Researcher: The target is the glycine cleavage system H protein from Nitrospirota, possibly just one domain of it, and the binder is a nanobody.

Target sequence: MFPDTFLYTKDHEWVNVDDGGGCIVGVSQFAQESLGDIVYVEFPAVGAKVHRGDEIGELESTKATSPIYSPVNGTILRINDQLIARPDLVNNDPYGEGWIVSIMLETQEELDQLMDAKAYEAFVRGEGDD

Starting nanobody: QVQLQESGGGLVAAGGSLRLSCAASGNTSNILLVGWYRQAPGKERELVASILSNGKANYADSVKGRFTISRDNAKNTVYLAMASLKPEDTAVYYCAAIDSSINSYSPGPTLEYDYWGQGTQVTVSS

Modelled complex:
């Protein structure tokens, strides 16, 4: 359900981090199921400096619009241009081709504040009880 | 279009030093990140160090304290100063760059670079 090697936020973003602090960011399976069919993705500017919790983009579904928040402090390196023509990739492959941005992480220590997959699964189960 | 050319590789004794250069030519005004990668025979390519256009550098744990990445914007060149070299540092070293004006179509959740050099061999003798 949730990739074991990724980290997660309470706002349902995932982060996949390499050894050099480059990370890829998307939204979880739970988030895309909750939103429904994604029809538009708003991206940040490449090169922008962001802080954890900043609104960096937006997902627009047939039902609602939802902000995307930065999981980390860093610099936006890339956006996933495939989502301009294929926003449905967020629904169909949220952990692969549905990635949204990449970020060069400011410091490794801030990753300690993110949830691992087990913690995130427990968090999502708590939200789904009601 | 950007072309990257590595230089400065060679044979060096363990404990020695080398400085690699990555010279960029072409339309370099939108280069956001330059990284050094290395690949030993039979192994996957791995990050060594990277530097953002604003000068912020990052290092793999295996080279922290021994390697320094730097840039000379006037020469469009990024350097990797390697000290205290070990036989396990033997590899082909590649520079790679992310161009902020180029869109990524990566199929996976890993960071990909727009340009790669052809590599320079570093051999550390024991």
């Amino acid at each position: 359900m949730f990739p074991d090697t990724f980290l997660y936020t309470k706002d349902h973003e995932w982060v996949n981090v390499d050894d050099g602090g480059g990370c890829i960011v998307g939204v979880s399976q739970f988030a895309q199921e909750s939103l429904g069919d994604i029809v538009y993705v708003e991206f940040p500017a490449v090169g922008a400096k962001v802080h954890r919790g900043d609104e960096i983009g937006e997902l627009e579904s047939t039902k609602a619009t939802s902000p995307i928040y930065s999981p980390v402090n860093g610099t936006i390196l890339r956006i996933n241009d495939q989502l301009i023509a294929r926003p449905d990739l967020v629904n169909n492959d949220p952990y692969g081709e549905g990635w949204i941005v990449s970020i060069m992480l400011e410091t490794q220590e801030e990753l300690d504040q993110l949830m691992d997959a087990k913690a995130y699964e427990a968090f999502v189960r708590g939200e789904g009880d009601d | 279009q950007v072309q990257l050319q590595e230089s400065g590789g060679g044979l060096v004794a363990a404990g020695g030093s080398l400085r690699l250069s990555c010279a960029a030519s072409g339309n370099t005004s939108n280069i956001l990140l330059v990284g050094w990668y290395r690949q030993a025979p039979g192994k996957e390519r791995e990050l060594v160090a990277s530097i953002l256009s604003n000068g912020k550098a990052n290092y793999a744990d295996s080279v922290k304290g021994r390697f320094t990445i730097s840039r000379d914007n006037a020469k469009n060149t990024v350097y990797l100063a390697m000290a205290s070299l070990k036989p396990e540092d033997t590899a082909v070293y590649y520079c790679a760059a992310i161009d902020s004006s180029i869109n990524s179509y990566s199929p996976g959740p890993t960071l990909e670079y727009d340009y790669w050099g052809q590599g320079t061999q570093v051999t550390v003798s024991s």

Where does it sit?

Modeller: On a mostly strand-and-loop surface that includes the target's Leu77, Arg78, Trp99 and Met104, with CDR3 making most of the contacts. Numbering is sequential along each chain, with no antibody scheme. All structures and binding effects here are predictions, not measurements, and may be mistaken.

Researcher: The first round is Y105P, in CDR3, where the tyrosine packs against the target's Gln82. What happens?

Modeller: It is predicted to be harmless, ranking about level with the start, which stays the running best. Proline only grazes the target's Trp99, so the aromatic contact seems dispensable.

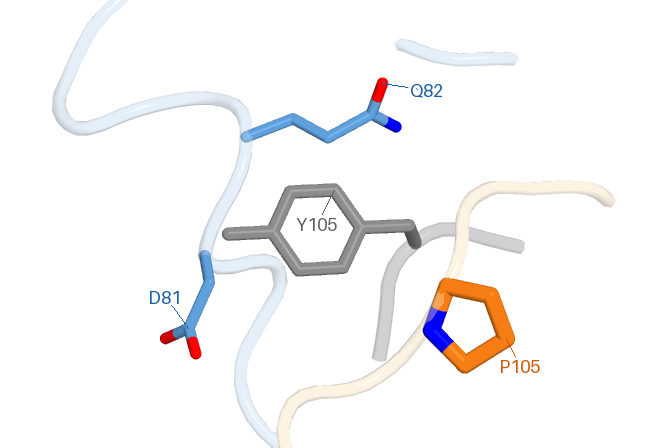
Y105P near the target's Asp81 and Gln82, with the old side chain gray, the new one orange and target residues blue. Each close-up shows one of several predicted models, with close polar atoms joined by dashes; the text goes by what most predictions agree on, which may be fewer bonds.

Researcher: And P109N? This CDR3 proline rests on the target's Phe6 and Trp14, and its backbone hydrogen-bonds to Asn16.

Modeller: The rank hardly moves, so proline stays. Asparagine loses the aromatic packing but keeps the backbone bond, and the binder's Leu111 gains contact with the target's Gly22, which may compensate.

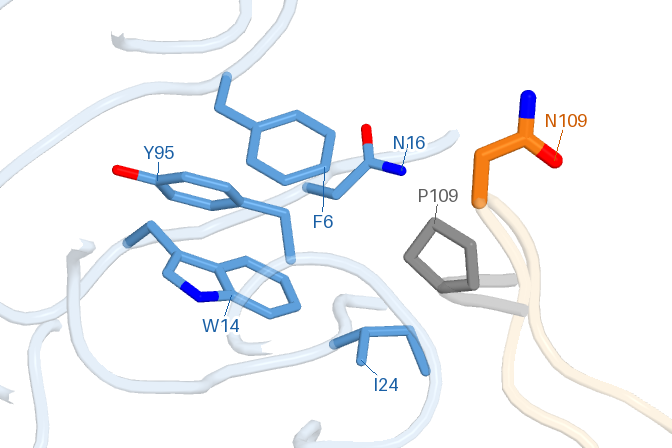
P109N with the target's Phe6, Trp14, Asn16, Ile24 and Tyr95.

Researcher: What about I98N, where a CDR3 isoleucine lies against the target's Arg78?

Modeller: That ranks far lower, and no reliable pose emerges. A polar amide is probably a poor substitute for a hydrocarbon surface beside the arginine's long stem.

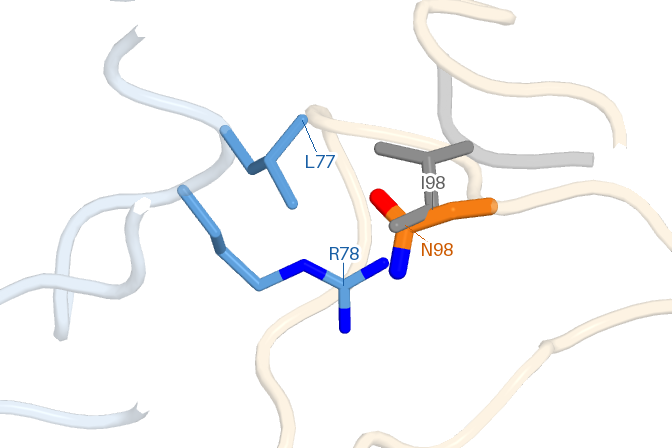
I98N beside the target's Leu77 and Arg78.

Researcher: Glu112, also in CDR3, hydrogen-bonds to the target's Arg78 through its backbone. How does E112L fare?

Modeller: It is predicted to be very harmful, leaving the binder's placement uncertain. Leucine has the same backbone, so that bond alone doesn't explain it. The glutamate may help shape the loop.

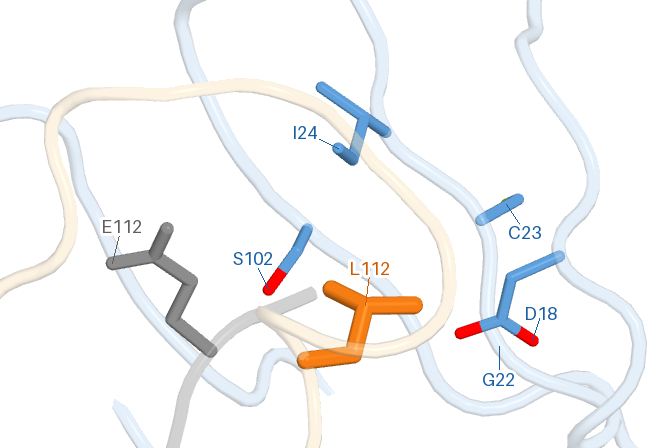
E112L with the target's Asp18, Gly22, Cys23, Ile24 and Ser102.

Researcher: Then P107R, replacing a CDR3 proline that packs against the target's Glu97?

Modeller: This ranks higher and becomes the running best. Arginine keeps the packing and adds a salt bridge and a backbone-to-backbone hydrogen bond with Glu97. It probably suits this acidic spot by supplying both a positive charge and the backbone NH that proline lacks.

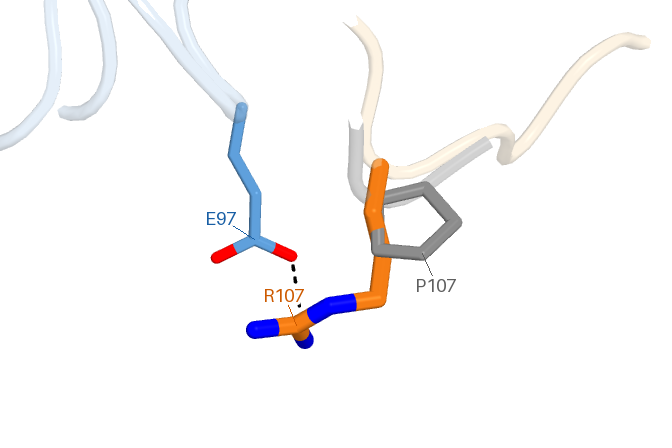
P107R next to the target's Glu97.

Researcher: On that design, what does I102V do? This CDR3 isoleucine now only brushes the target's Arg78.

Modeller: It is predicted to be helpful and is carried forward. Valine's own contact is just as faint, but the binder's Ser104 now packs on Arg78, and Leu111 on the target's Ile24. Meanwhile the binder's Leu52 leaves the target's Thr75, and the Arg107 salt bridge goes. The smaller side chain may let the loop settle differently.

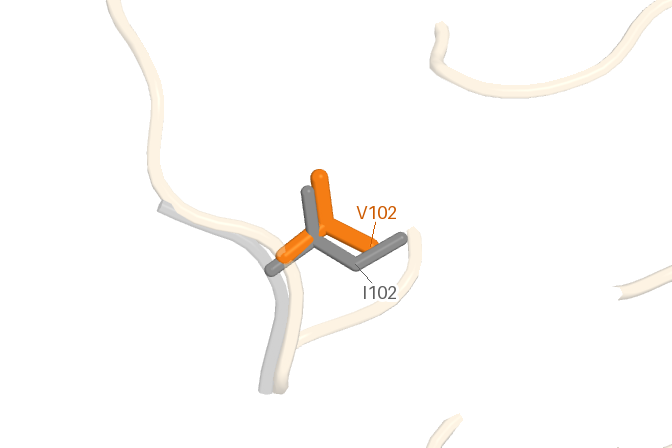
I102V, with no target residue near enough to be drawn.

Researcher: In CDR1, Leu32 sits against the target's Leu77. What about L32V?

Modeller: The design ranks far below the running best and has no dependable pose. Leucine's length and shape probably fit this hydrophobic spot in a way the shorter valine cannot match.

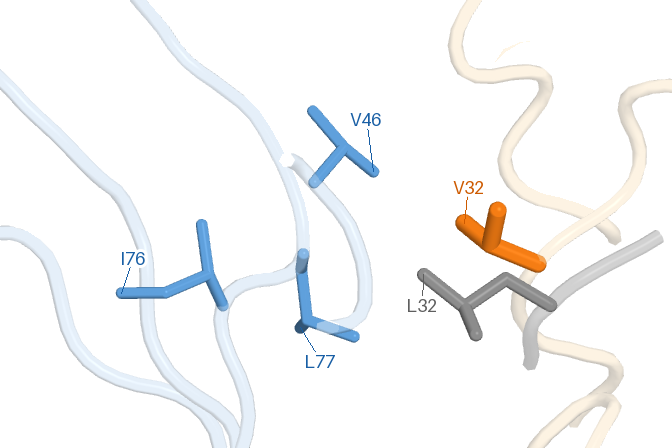
L32V with the target's Val46, Ile76 and Leu77.

Researcher: And I98V, at the isoleucine that packs on the target's Arg78?

Modeller: The prediction is strongly harmful. Valine just skims the target's Leu77 and Arg78, while the binder's Ser104 and Ser106 lose backbone hydrogen bonds to the target's Asp81 and Trp99, respectively. Taken with the asparagine result, this suggests that isoleucine's full hydrophobic bulk braces CDR3.

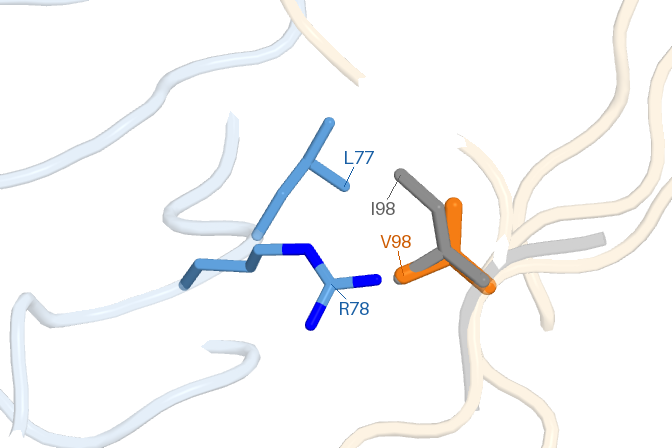
I98V beside the target's Leu77 and Arg78.

Researcher: Tyr113 in CDR3 makes only glancing contact with the target's Arg78. What comes of Y113E?

Modeller: It ranks much lower. Glutamate forms no salt bridge and stays marginal. The binder's Asn58 gains packing on the target's Met104, but Leu33 loses it, and the binder's Ser104 loses its Arg78 packing and its backbone-to-backbone bond with the target's Asp81. Perhaps the tyrosine supports the loop's fold.

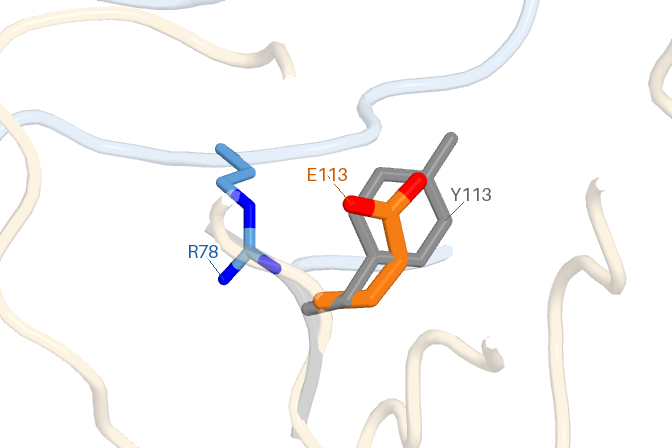
Y113E near the target's Arg78, with the old binder laid onto the new pose.

Researcher: What of V102P, at the valine that brushes the target's Arg78?

Modeller: That is predicted to be very harmful. Proline holds no consistent contact. The binder's Asn103 comes off the target's Asp81, and Ser104 loses its backbone-to-backbone bond there and its packing on the target's Trp99. The ring probably forces an unsuitable backbone shape on this stretch.

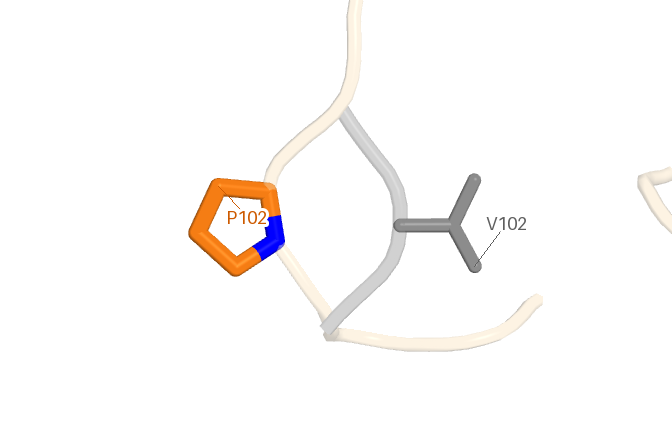
V102P, with the old binder laid onto the new pose and no target residue close enough to show.

Researcher: Leu33 in CDR1 contacts the target's Leu77 and Met104. How does L33R do?

Modeller: It ranks far lower, with no convincing bound arrangement. Burying a long, charged side chain against two hydrophobic residues is likely to be costly.

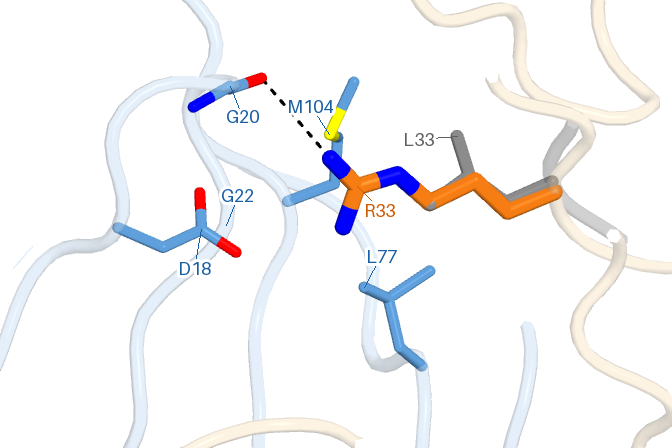
L33R with the target's Asp18, Gly20, Gly22, Leu77 and Met104.

Researcher: And G108R? This CDR3 glycine lightly touches the target's Gly96 and Trp99.

Modeller: Predicted to be helpful, it gives a new running best, although arginine touches those residues just as lightly. The binder's Arg107 regains its salt bridge to the target's Glu97 while losing their backbone-to-backbone bond. Val102's backbone bonds to the target's Arg78, Pro109 packs on Gly96, and Leu111 leaves Ile24. The benefit looks indirect, perhaps from a less flexible loop or extra positive charge near an acidic surface.

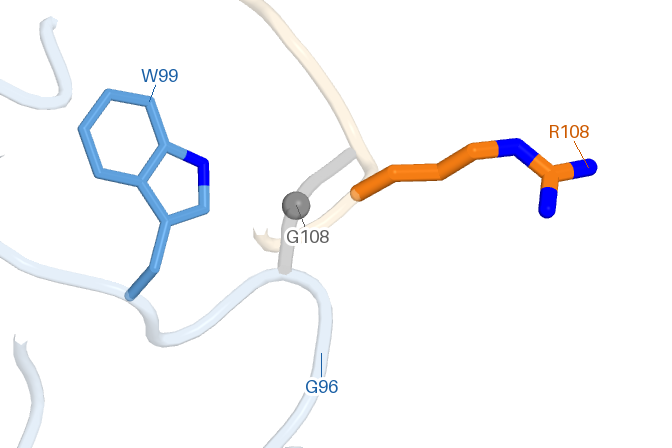
G108R beside the target's Gly96 and Trp99.

Researcher: The binder's Leu32 now packs on the target's Gly47 and Leu77. What does L32W do?

Modeller: It is predicted to be severely harmful, and the pose becomes uncertain. With both smaller valine and larger tryptophan ranking far lower, the spot seems to need a particular fit as well as hydrophobicity.

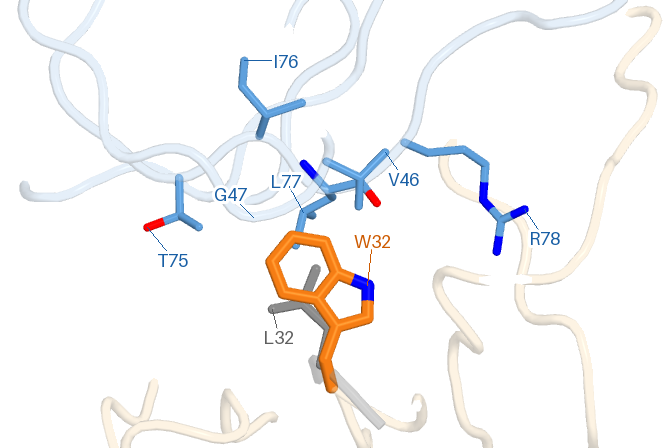
L32W with the target's Val46, Gly47, Thr75, Ile76, Leu77 and Arg78.

Researcher: In CDR2, Ser50 grazes the target's Gly20 and Met104. What about S50T?

Modeller: It looks harmless in the prediction, ranking about the same, and is not kept. Threonine makes the same faint contacts, suggesting room for a methyl group. The binder's Lys56 stops packing on the target's Glu106, and Val102 loses its bond to Arg78, at no clear cost.

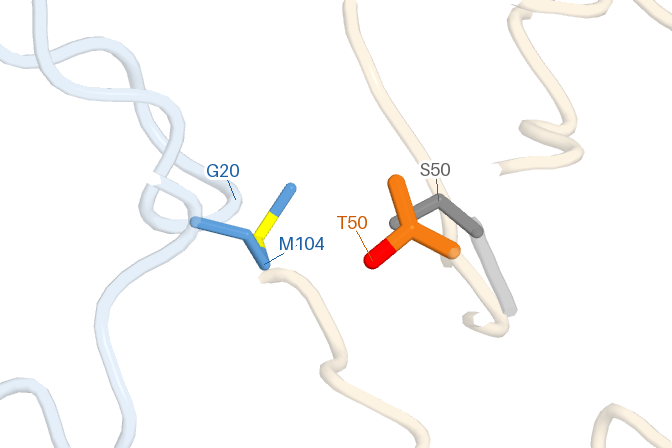
S50T near the target's Gly20 and Met104.

Researcher: What happens with P109I? The proline now packs on the target's Phe6, Trp14 and Gly96 and keeps its backbone bond to Asn16.

Modeller: The design ranks much lower. Isoleucine loses only Trp14, and Leu111 gains a backbone bond to the target's Asp18. However, the binder's Leu52, Ile98 and Ser106 stop packing on the target's Met104, Arg78 and Trp99, respectively. Asparagine gave up Trp14 harmlessly in the starting design, so isoleucine's branched bulk shifting the loop is a likelier cause.

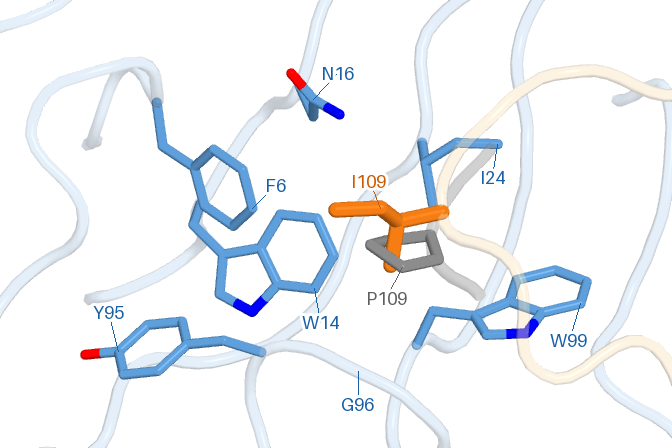
P109I with the target's Phe6, Trp14, Asn16, Ile24, Tyr95, Gly96 and Trp99.

Researcher: And S106G? This CDR3 serine packs on the target's Trp99, and its backbone bonds to Gln82 and Trp99.

Modeller: The predicted effect is very harmful. Glycine keeps no stable contact. The binder's Leu111 gains packing on the target's Asp18, but Val102 loses its bond to Arg78, Ser104 its backbone-to-backbone bond with Asp81, and Pro109 its packing on Phe6. Glycine's flexibility probably loosens the whole segment.

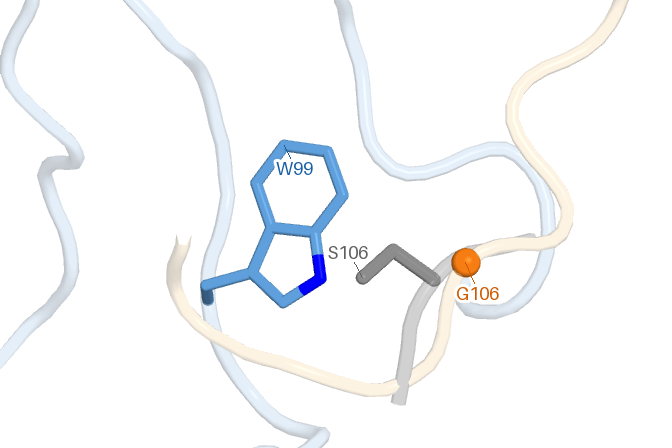
S106G next to the target's Trp99.

Researcher: Which design is best overall?

Modeller: The one carrying I102V/P107R/G108R, which ranks far higher than the start and has a confidently predicted interface.

Final nanobody: QVQLQESGGGLVAAGGSLRLSCAASGNTSNILLVGWYRQAPGKERELVASILSNGKANYADSVKGRFTISRDNAKNTVYLAMASLKPEDTAVYYCAAIDSSVNSYSRRPTLEYDYWGQGTQVTVSS

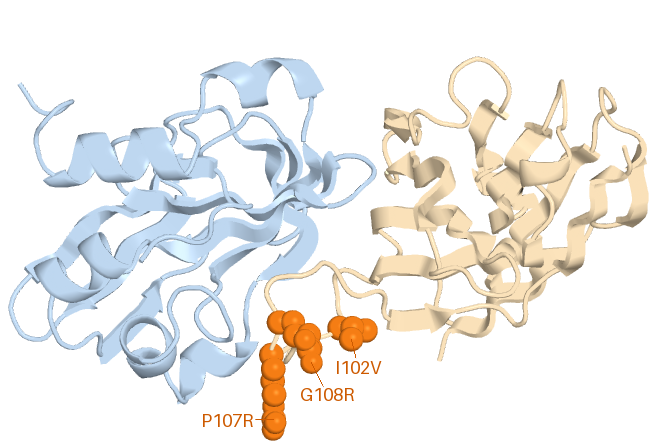
The final complex, with the target pale blue, the binder pale orange and side chains that differ from the start as orange spheres.

Researcher: So what does this target want from a binder?

Modeller: The predictions favor hydrophobic side chains of well-matched size: binder Leu32 and Leu33 on the target's Leu77, Leu33 also on Met104, and Ile98 against Arg78. That target arginine also takes backbone bonds from the binder's Val102 and Glu112 and a salt bridge from Asp114.

They also favor a CDR3 that holds its shape, with Ser104 and Ser106 bonding through their backbones to the target's Asp81, Gln82 and Trp99. Valine is preferred at binder position 102, and arginine at 107, facing the target's Glu97, and at 108. Positions 50 and 105 tolerate the substitutions tried, and 109 accepts proline or asparagine.

In the binder, the predictions argue against resizing Leu32, putting charge at 33, shrinking Ile98 or making it polar, and placing proline at 102, glycine at 106 or isoleucine at 109. They also favor keeping Glu112 and Tyr113, whose side chains seem to matter more than their target contacts suggest.